The target is a methyltransferase small domain-containing protein from a Thermoprotei archaeon.

Target sequence: MLFTMELHCNELLKSLRNAIIRRIDNLVILLDTSKVYNPEEDTYLFLDHVEVEEESRVLDMGTGCGIIGLKLARTCREVVGADINPYAVFYANLNALVNGIRNFHAVWSNLFSNIEGCFDYIVFNPPYLEGLATDILEESWYGGWRLVASFLREAQRRVRRGIFILVTEDMLPKLELNAFRIEVLAEKSMWFFEKTLLLKLEKKT

Starting nanobody, numbered sequentially along the chain: DVQLQASGGGSVQAGGSLRLSCVASQNDLFNYSMGWYRQVPGSQRERVALIFMGYTSYAGSVEGRFTISRDNAKNSIYLQMNNLKPEDSAVYYCRASRFGSYWGQGTQVTVSS

A model of the two together, with the target as the first chain:
């Protein structure tokens, strides 16, 4: 069963009245932090370490306010943003417009449900890792690794070159990674002993 | 259930070396995260080293001195401990984890000043 969420115009106008403005990597980013994830340290791992070739077509899964995808769009051919949160889709597209970025667009999608075709790279900052309370998929982030595992099953079929993804060390043995060469681009210590890892998963052969 | 047998502990002088071994009962642990932990009486276990496929991670206090390795043919992992210090004295445990955790029996390491 396809489940979609659409926003009424009055809800969008109310959200805009509560929006804040941030400047990140010379991009102007508007978001309502009660509705859309406010970029934090996990986001900056991607901004600081992810690079793609100029001819690349990129999927920014879980695009949020769009900041990762928008930065990449400045250097690559095209970025498609995807998010199950309709406020995220609205703000990501608004932020593309505000910054004059014409090769980015965001669509509503539950993972790949509304995403067609293949990508040179897929980027995914899963919503679980920083504990934001703005998404309608709260039960999925409690499982963490199950969301990532589900994503990887389809992403493997849709990606040509590589996947950039943030995971925890505990997730590693739970994920089907045999098809990939694994490179750790960055690490960040979490609570207790757990580390978050920004991985580049490159297809073998 | 995975059963783990740790060995190789003992007493050494500061600056010495030891090599710990851990043999697993299952033959196909390629997809498990394997690691070494240590515990001093009255303290929580601390992670010392972890290995998953080609990925390794070390506690800051042992980095550069300890090396974790894996021999899939022998269904074993190892911890090479060099330049040992008195604060490395502890009971060392091996662990295998995927959806759950399995622990070996401890092996005592004692480092004299």
């Amino acid at each position: 069963m396809l489940f979609t969420m659409e926003l009424h115009c009055n809800e969008l106008l109310k959200s805009l009245r509560n929006a804040i403005i941030r400047r990140i990597d010379n991009l102007v980013i508007l978001l309502d932090t009660s509705k859309v994830y406010n970029p934090e340290e996990d986001t900056y791992l991607f901004l600081d370490h992810v690079e793609v070739e100029e001819e690349s077509r990129v999927l920014d899964m879980g695009t949020g306010c769009g900041i990762i995808g928008l930065k990449l769009a400045r250097t690559c051919r095209e970025v498609v943003g995807a998010d199950i949160n309709p406020y995220a889709v609205f703000y990501a597209n608004l932020n593309a417009l505000v910054n004059g970025i014409r090769n980015f667009h965001a669509v509503w999608s539950n993972l790949f449900s509304n995403i067609e075709g293949c990508f040179d790279y897929i980027v995914f900052n899963p919503p679980y890792l920083e504990g934001l309370a703005t998404d309608i998929l709260e039960e999925s982030w409690y499982g963490g690794w199950r969301l990532v595992a589900s994503f990887l099953r389809e992403a493997q079929r849709r990606v040509r070159r590589g996947i950039f993804i943030l995971v925890t060390e505990d997730m590693l043995p739970k994920l089907e990674l045999n098809a990939f060469r694994i490179e750790v681009l960055a690490e960040k210590s979490m609570w207790f002993f757990e580390k978050t890892l920004l991985l580049k998963l490159e297809k073998k052969t | 259930d995975v059963q783990l047998q740790a060995s190789g502990g003992g007493s050494v002088q500061a600056g010495g070396s030891l090599r710990l071994s851990c043999v697993a009962s299952q033959n196909d642990l390629f997809n498990y995260s394997m690691g070494w932990y240590r515990q001093v009486p009255g303290s929580q276990r601390e992670r010392v080293a972890l290995i998953f496929m080609g990925y390794t991670s070390y506690a800051g206090s042992v980095e550069g001195r300890f090396t974790i390795s894996r021999d899939n043919a022998k269904n074993s992992i190892y911890l090479q401990m060099n330049n040992l210090k008195p604060e490395d004295s502890a009971v060392y445990y091996c662990r295998a984890s995927r959806f759950g955790s399995y622990w070996g029996q401890g092996t005592q390491v004692t480092v004299s000043s």

Every structure and binding outcome here comes from computation, and none has been measured in an experiment.

## Step 1: binder Tyr55

Good or bad for predicted binding: leucine in place of Tyr55? Very bad. In the starting design, this CDR2 tyrosine hydrogen-bonds to the target's Glu169 and packs against Glu169, Leu172, Val184 and Leu197. With leucine, the nanobody has no reliable modelled placement. Leucine is hydrophobic too, but it lacks both the broad ring and the hydroxyl, and either loss could matter.

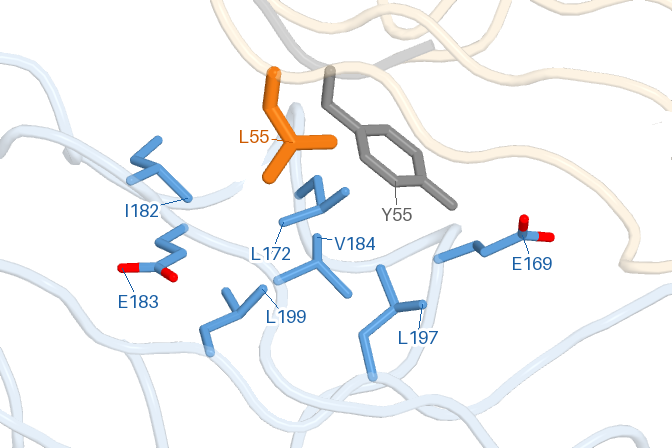
Leucine (new, orange) in place of Tyr55 (old, gray), with target residues in blue, including Glu169, Leu172, Val184 and Leu197. These views use one predicted model apiece and draw its polar contacts as dashes; a bond that most other predictions lack is treated as absent in the text.

## Step 2: binder Ser33

Is predicted binding lost with glutamate in place of Ser33? Yes, it declines sharply. The small CDR1 serine rests against Pro173 in a target helix, while the glutamate variant yields no trustworthy complex. A longer, charged side chain probably fits poorly against the nonpolar proline ring.

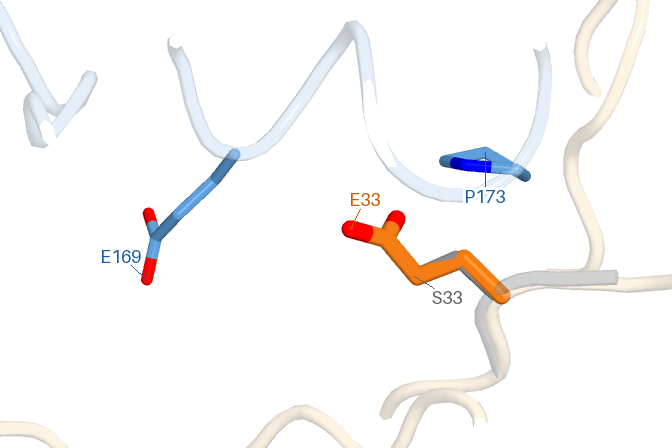
Glutamate in place of Ser33, laid onto the earlier design's pose, with target Glu169 and Pro173.

## Step 3: binder Ser97

Is glycine in place of Ser97 expected to increase the binder's affinity for the target? No; a large decrease is expected. This CDR3 serine only grazes the target's Pro173, yet with glycine the binding arrangement becomes uncertain. So light a contact does not explain the loss. Glycine's flexibility may unsettle the loop.

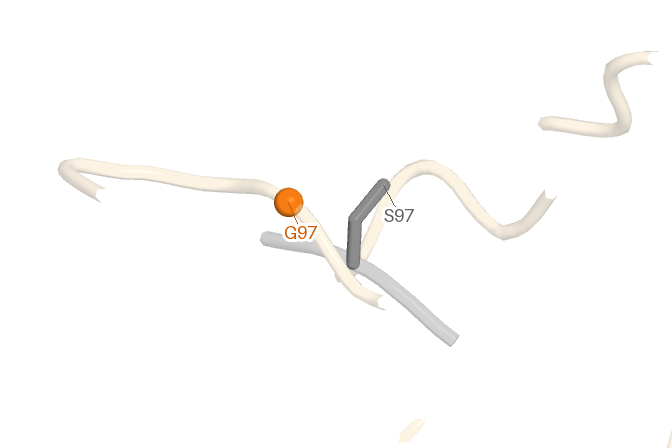
Glycine in place of Ser97, with no target residue close enough to be drawn.

## Step 4: binder Phe99

Good or bad for modelled binding: valine in place of Phe99? Bad, by a wide margin. The CDR3 phenylalanine lies against the target's Trp145 and Lys174, and the valine variant finds no convincing position. An aromatic ring suits both tryptophan and the hydrocarbon stretch of lysine, whereas valine is probably too short to cover them.

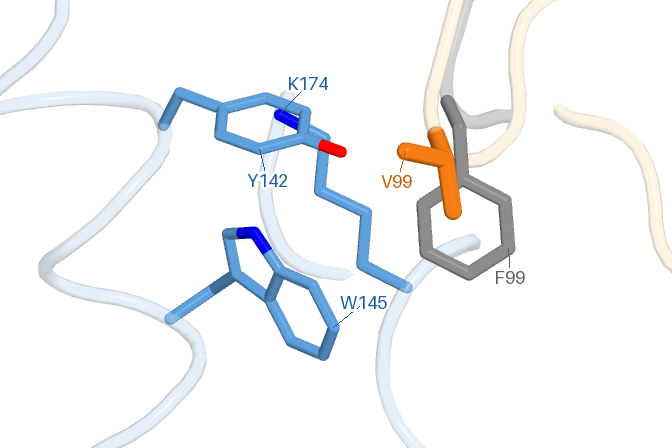
Valine in place of Phe99, with target Tyr142, Trp145 and Lys174.

## Step 5: binder Asn31

Is binding lost in the prediction with serine in place of Asn31? Yes, it falls steeply. The CDR1 asparagine brushes the target's Pro173 and Asn178, and with serine the complex cannot be modelled with confidence. These faint contacts hardly account for the drop, though the amide might help shape the loop.

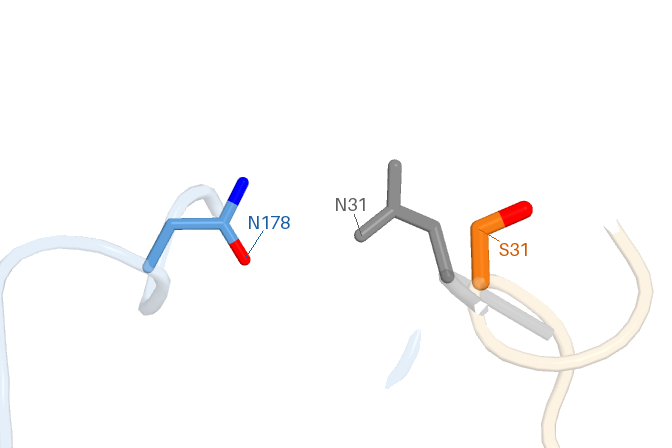
Serine in place of Asn31, with target Asn178.

## Step 6: binder Ser57

Is tyrosine in place of Ser57 expected to raise affinity? No; a large fall is expected. The CDR2 serine hydrogen-bonds to the target's Glu169 and Lys195, while the tyrosine variant has no dependable placement. Tyrosine keeps a hydroxyl but holds it far out on a rigid ring, which may be hard to accommodate here. The starting design is still the current lead.

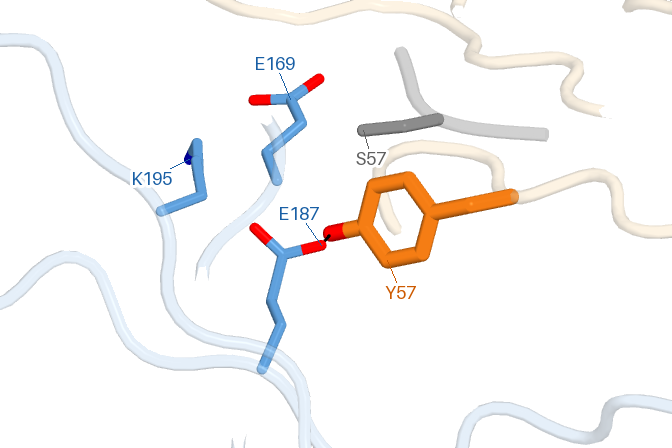
Tyrosine in place of Ser57, with target Glu169, Glu187 and Lys195.

## Step 7: binder Ser97

Good or bad for predicted binding: aspartate in place of Ser97? Good, and the change is carried forward in the current lead. Aspartate grazes the target's Pro173 just as serine does, so the contacts do not explain the gain. Set beside the glycine result, it suggests that a short polar side chain helps hold CDR3 in a useful shape.

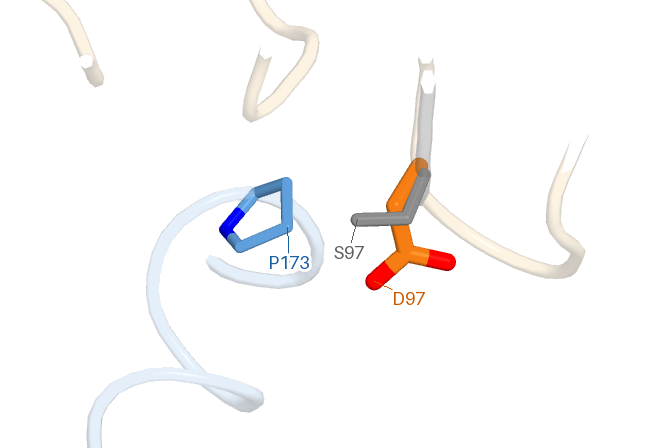
Aspartate in place of Ser97, with target Pro173.

## Step 8: binder Tyr58

Is modelled binding lost with glutamate in place of Tyr58? Yes, it declines, and the tyrosine stays. This CDR2 residue makes light contact with the target's Lys195, whereas glutamate has no persistent contact with the target. An opposite charge near a lysine does not guarantee a salt bridge. The ring may also support the nanobody's own structure.

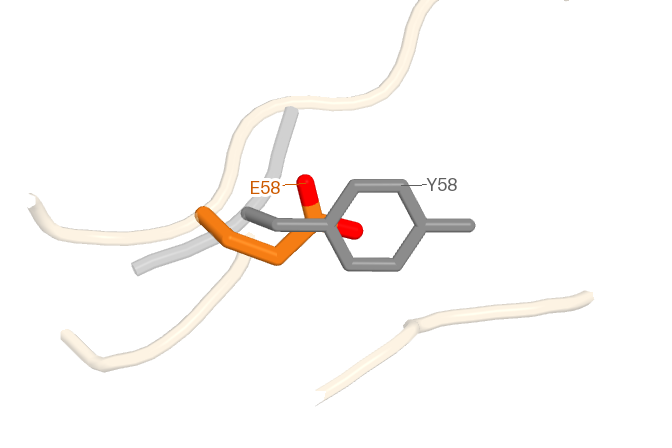
Glutamate in place of Tyr58, with no target residue close enough to be drawn.

## Step 9: binder Ser57

Is arginine in place of Ser57 expected to increase affinity? No; essentially no change is expected. Serine's hydrogen bonds to the target's Glu169 and Lys195 give way to a salt bridge with its Glu187, apparently an even trade. Size alone therefore seems not to explain the tyrosine result, since flexible arginine can reach another partner. The current lead keeps serine.

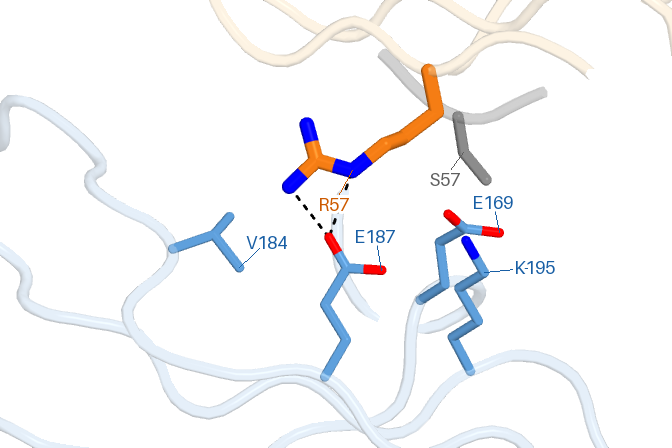
Arginine in place of Ser57, with target Glu169, Val184, Glu187 and Lys195.

## Step 10: binder Arg98

Good or bad for computed binding: alanine in place of Arg98? Bad, so the arginine stays. In the current lead, this CDR3 residue packs against the target's Pro173, hydrogen-bonds to its backbone and forms a salt bridge with Glu176. Alanine only skims Pro173, Leu175 and Glu176, and the nanobody shifts.

In the new position, binder Asn31 hydrogen-bonds to the backbone of target Phe180 and packs against Ile182, while binder Tyr32 hydrogen-bonds to target Asn178. However, binder Ser33 and Phe52 lose their packing on Pro173, and binder Tyr55 loses its packing on Leu172. The new contacts apparently cannot make up for the looser hold on this target helix.

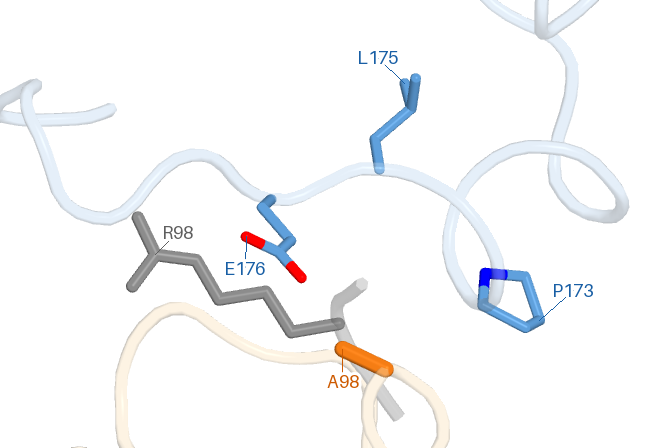
Alanine in place of Arg98, with the old binder laid onto the new pose, beside target Pro173, Leu175 and Glu176.

## Step 11: binder Phe52

Is predicted binding lost with isoleucine in place of Phe52? Yes, it drops heavily, and the change is not kept. The CDR2 phenylalanine covers a nonpolar patch formed by the target's Leu172, Pro173 and Leu177. With isoleucine, no credible arrangement emerges. A smaller, branched side chain probably cannot span the patch as the flat ring does.

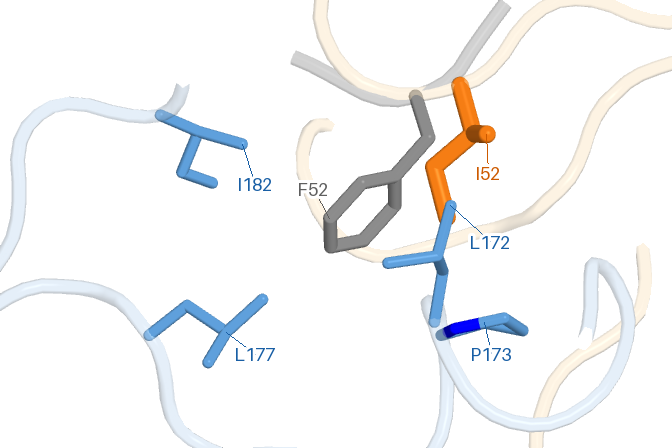
Isoleucine in place of Phe52, with target Leu172, Pro173, Leu177 and Ile182.

## Step 12: binder Gly100

Is glutamate in place of Gly100 expected to strengthen binding? Yes, an increase is expected, and it joins Asp97 in the current lead. Neither residue at this CDR3 position stays in touch with the target, so the contacts offer no explanation. Replacing glycine may stiffen the loop that presents binder Arg98 and Phe99.

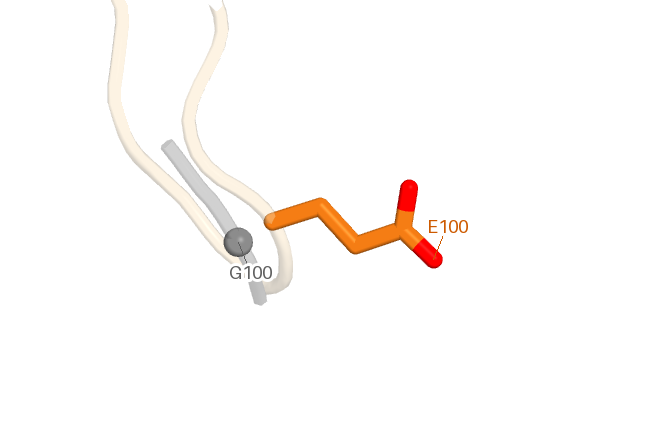
Glutamate in place of Gly100, with no target residue close enough to be drawn.

## Step 13: binder Gly54

Good or bad for predicted binding: serine in place of Gly54? Good, and the current lead takes it up alongside Asp97 and Glu100. The CDR2 glycine has no lasting target contact, whereas serine lightly touches Ile182 on a target strand. The neighbouring binder Met53 now packs against Ile182 as well. Serine may help by settling the loop so that methionine meets this hydrophobic side chain.

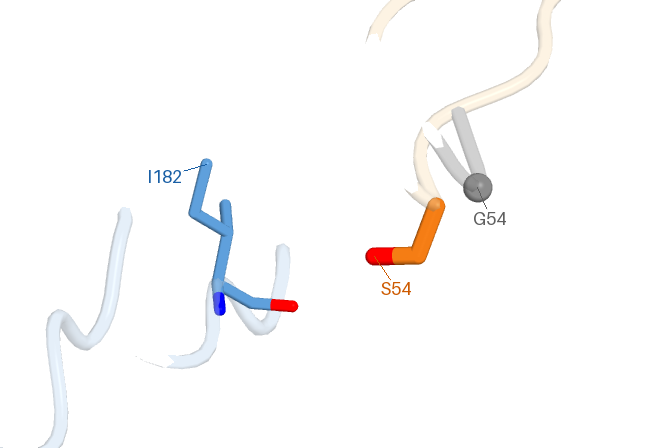
Serine in place of Gly54, with target Ile182.

## Step 14: binder Met53

Is modelled binding lost with arginine in place of Met53? No, it is preserved at about the same level. In CDR2, methionine packs against the target's Ile182. Arginine keeps that contact, adds packing on Leu177, and hydrogen-bonds to Asn178 and the Leu177 backbone. The cost of drawing a charged group away from water may offset these additions. The current lead retains methionine.

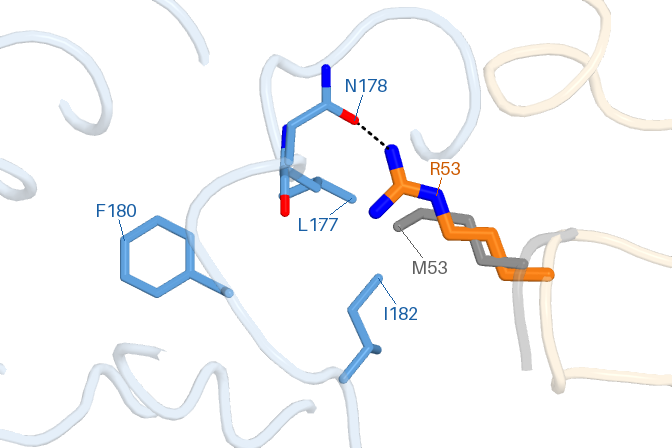
Arginine in place of Met53, with target Leu177, Asn178, Phe180 and Ile182.

## Step 15: binder Ser33

Is arginine in place of Ser33 expected to increase affinity? No; a large decrease is expected, and serine stays. Both residues pack against the target's Pro173, so the contacts alone do not explain the loss. Since glutamate also fares very badly here, the likely problem is bulk, or a charge of either sign, in a tight space.

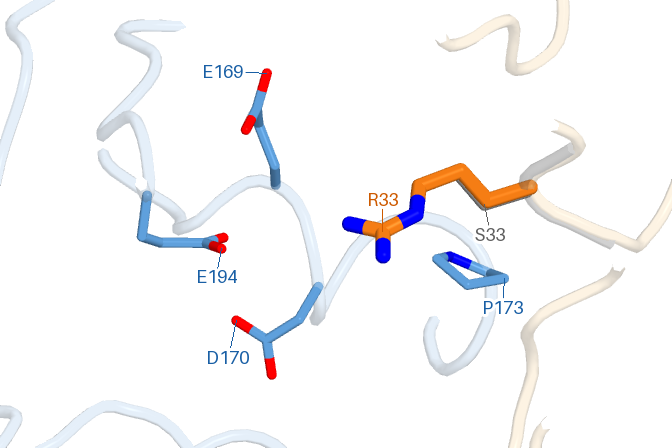
Arginine in place of Ser33, with target Glu169, Asp170, Pro173 and Glu194.

## What the target wants

The best design overall comes from step 13 and carries serine in place of Gly54, aspartate in place of Ser97 and glutamate in place of Gly100. It is predicted to bind far better than the starting nanobody, with a confidently modelled interface.

Final sequence: DVQLQASGGGSVQAGGSLRLSCVASQNDLFNYSMGWYRQVPGSQRERVALIFMSYTSYAGSVEGRFTISRDNAKNSIYLQMNNLKPEDSAVYYCRADRFESYWGQGTQVTVSS

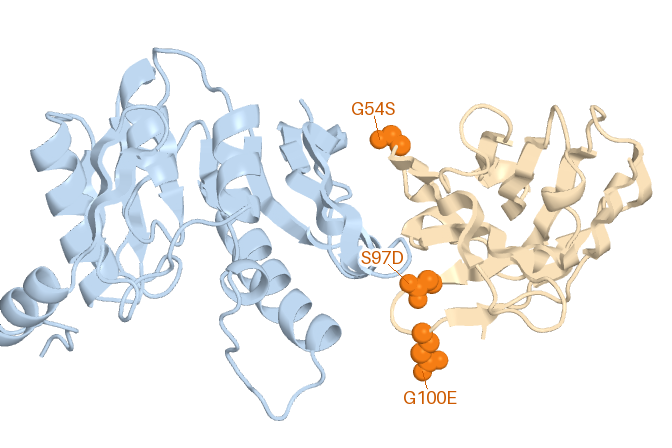
The whole final complex, with the target in pale blue, the binder in pale orange and the side chains that differ from the start as orange spheres.

The predictions favor three aromatic anchors on the binder. Phe52 covers target Leu172, Pro173 and Leu177. Tyr55 packs against target Leu172, Val184 and Leu197 while hydrogen-bonding to Glu169, and Phe99 meets target Trp145 and Lys174. Around the target's Pro173, they favor a small serine at binder position 33 and an arginine at 98 that reaches the proline's backbone.

Binder Arg47, a framework residue left untested, forms a salt bridge with target Glu169 and hydrogen-bonds to the Phe193 backbone. Binder position 57 suits serine, which in the final design hydrogen-bonds to target Lys195, and also tolerates arginine. At binder position 53, methionine or arginine can cover target Ile182. The predicted gains come from residues with little or no target contact: serine at 54, aspartate at 97 and glutamate at 100.

The predictions argue against swapping the aromatic anchors for smaller aliphatic residues, placing long charged side chains at binder position 33, or trimming Arg98 to alanine. They also disfavor tyrosine at 57, serine at 31, glutamate at 58 and glycine at 97. The last three show that a binder residue can matter to predicted binding even when it makes only faint contact with the target.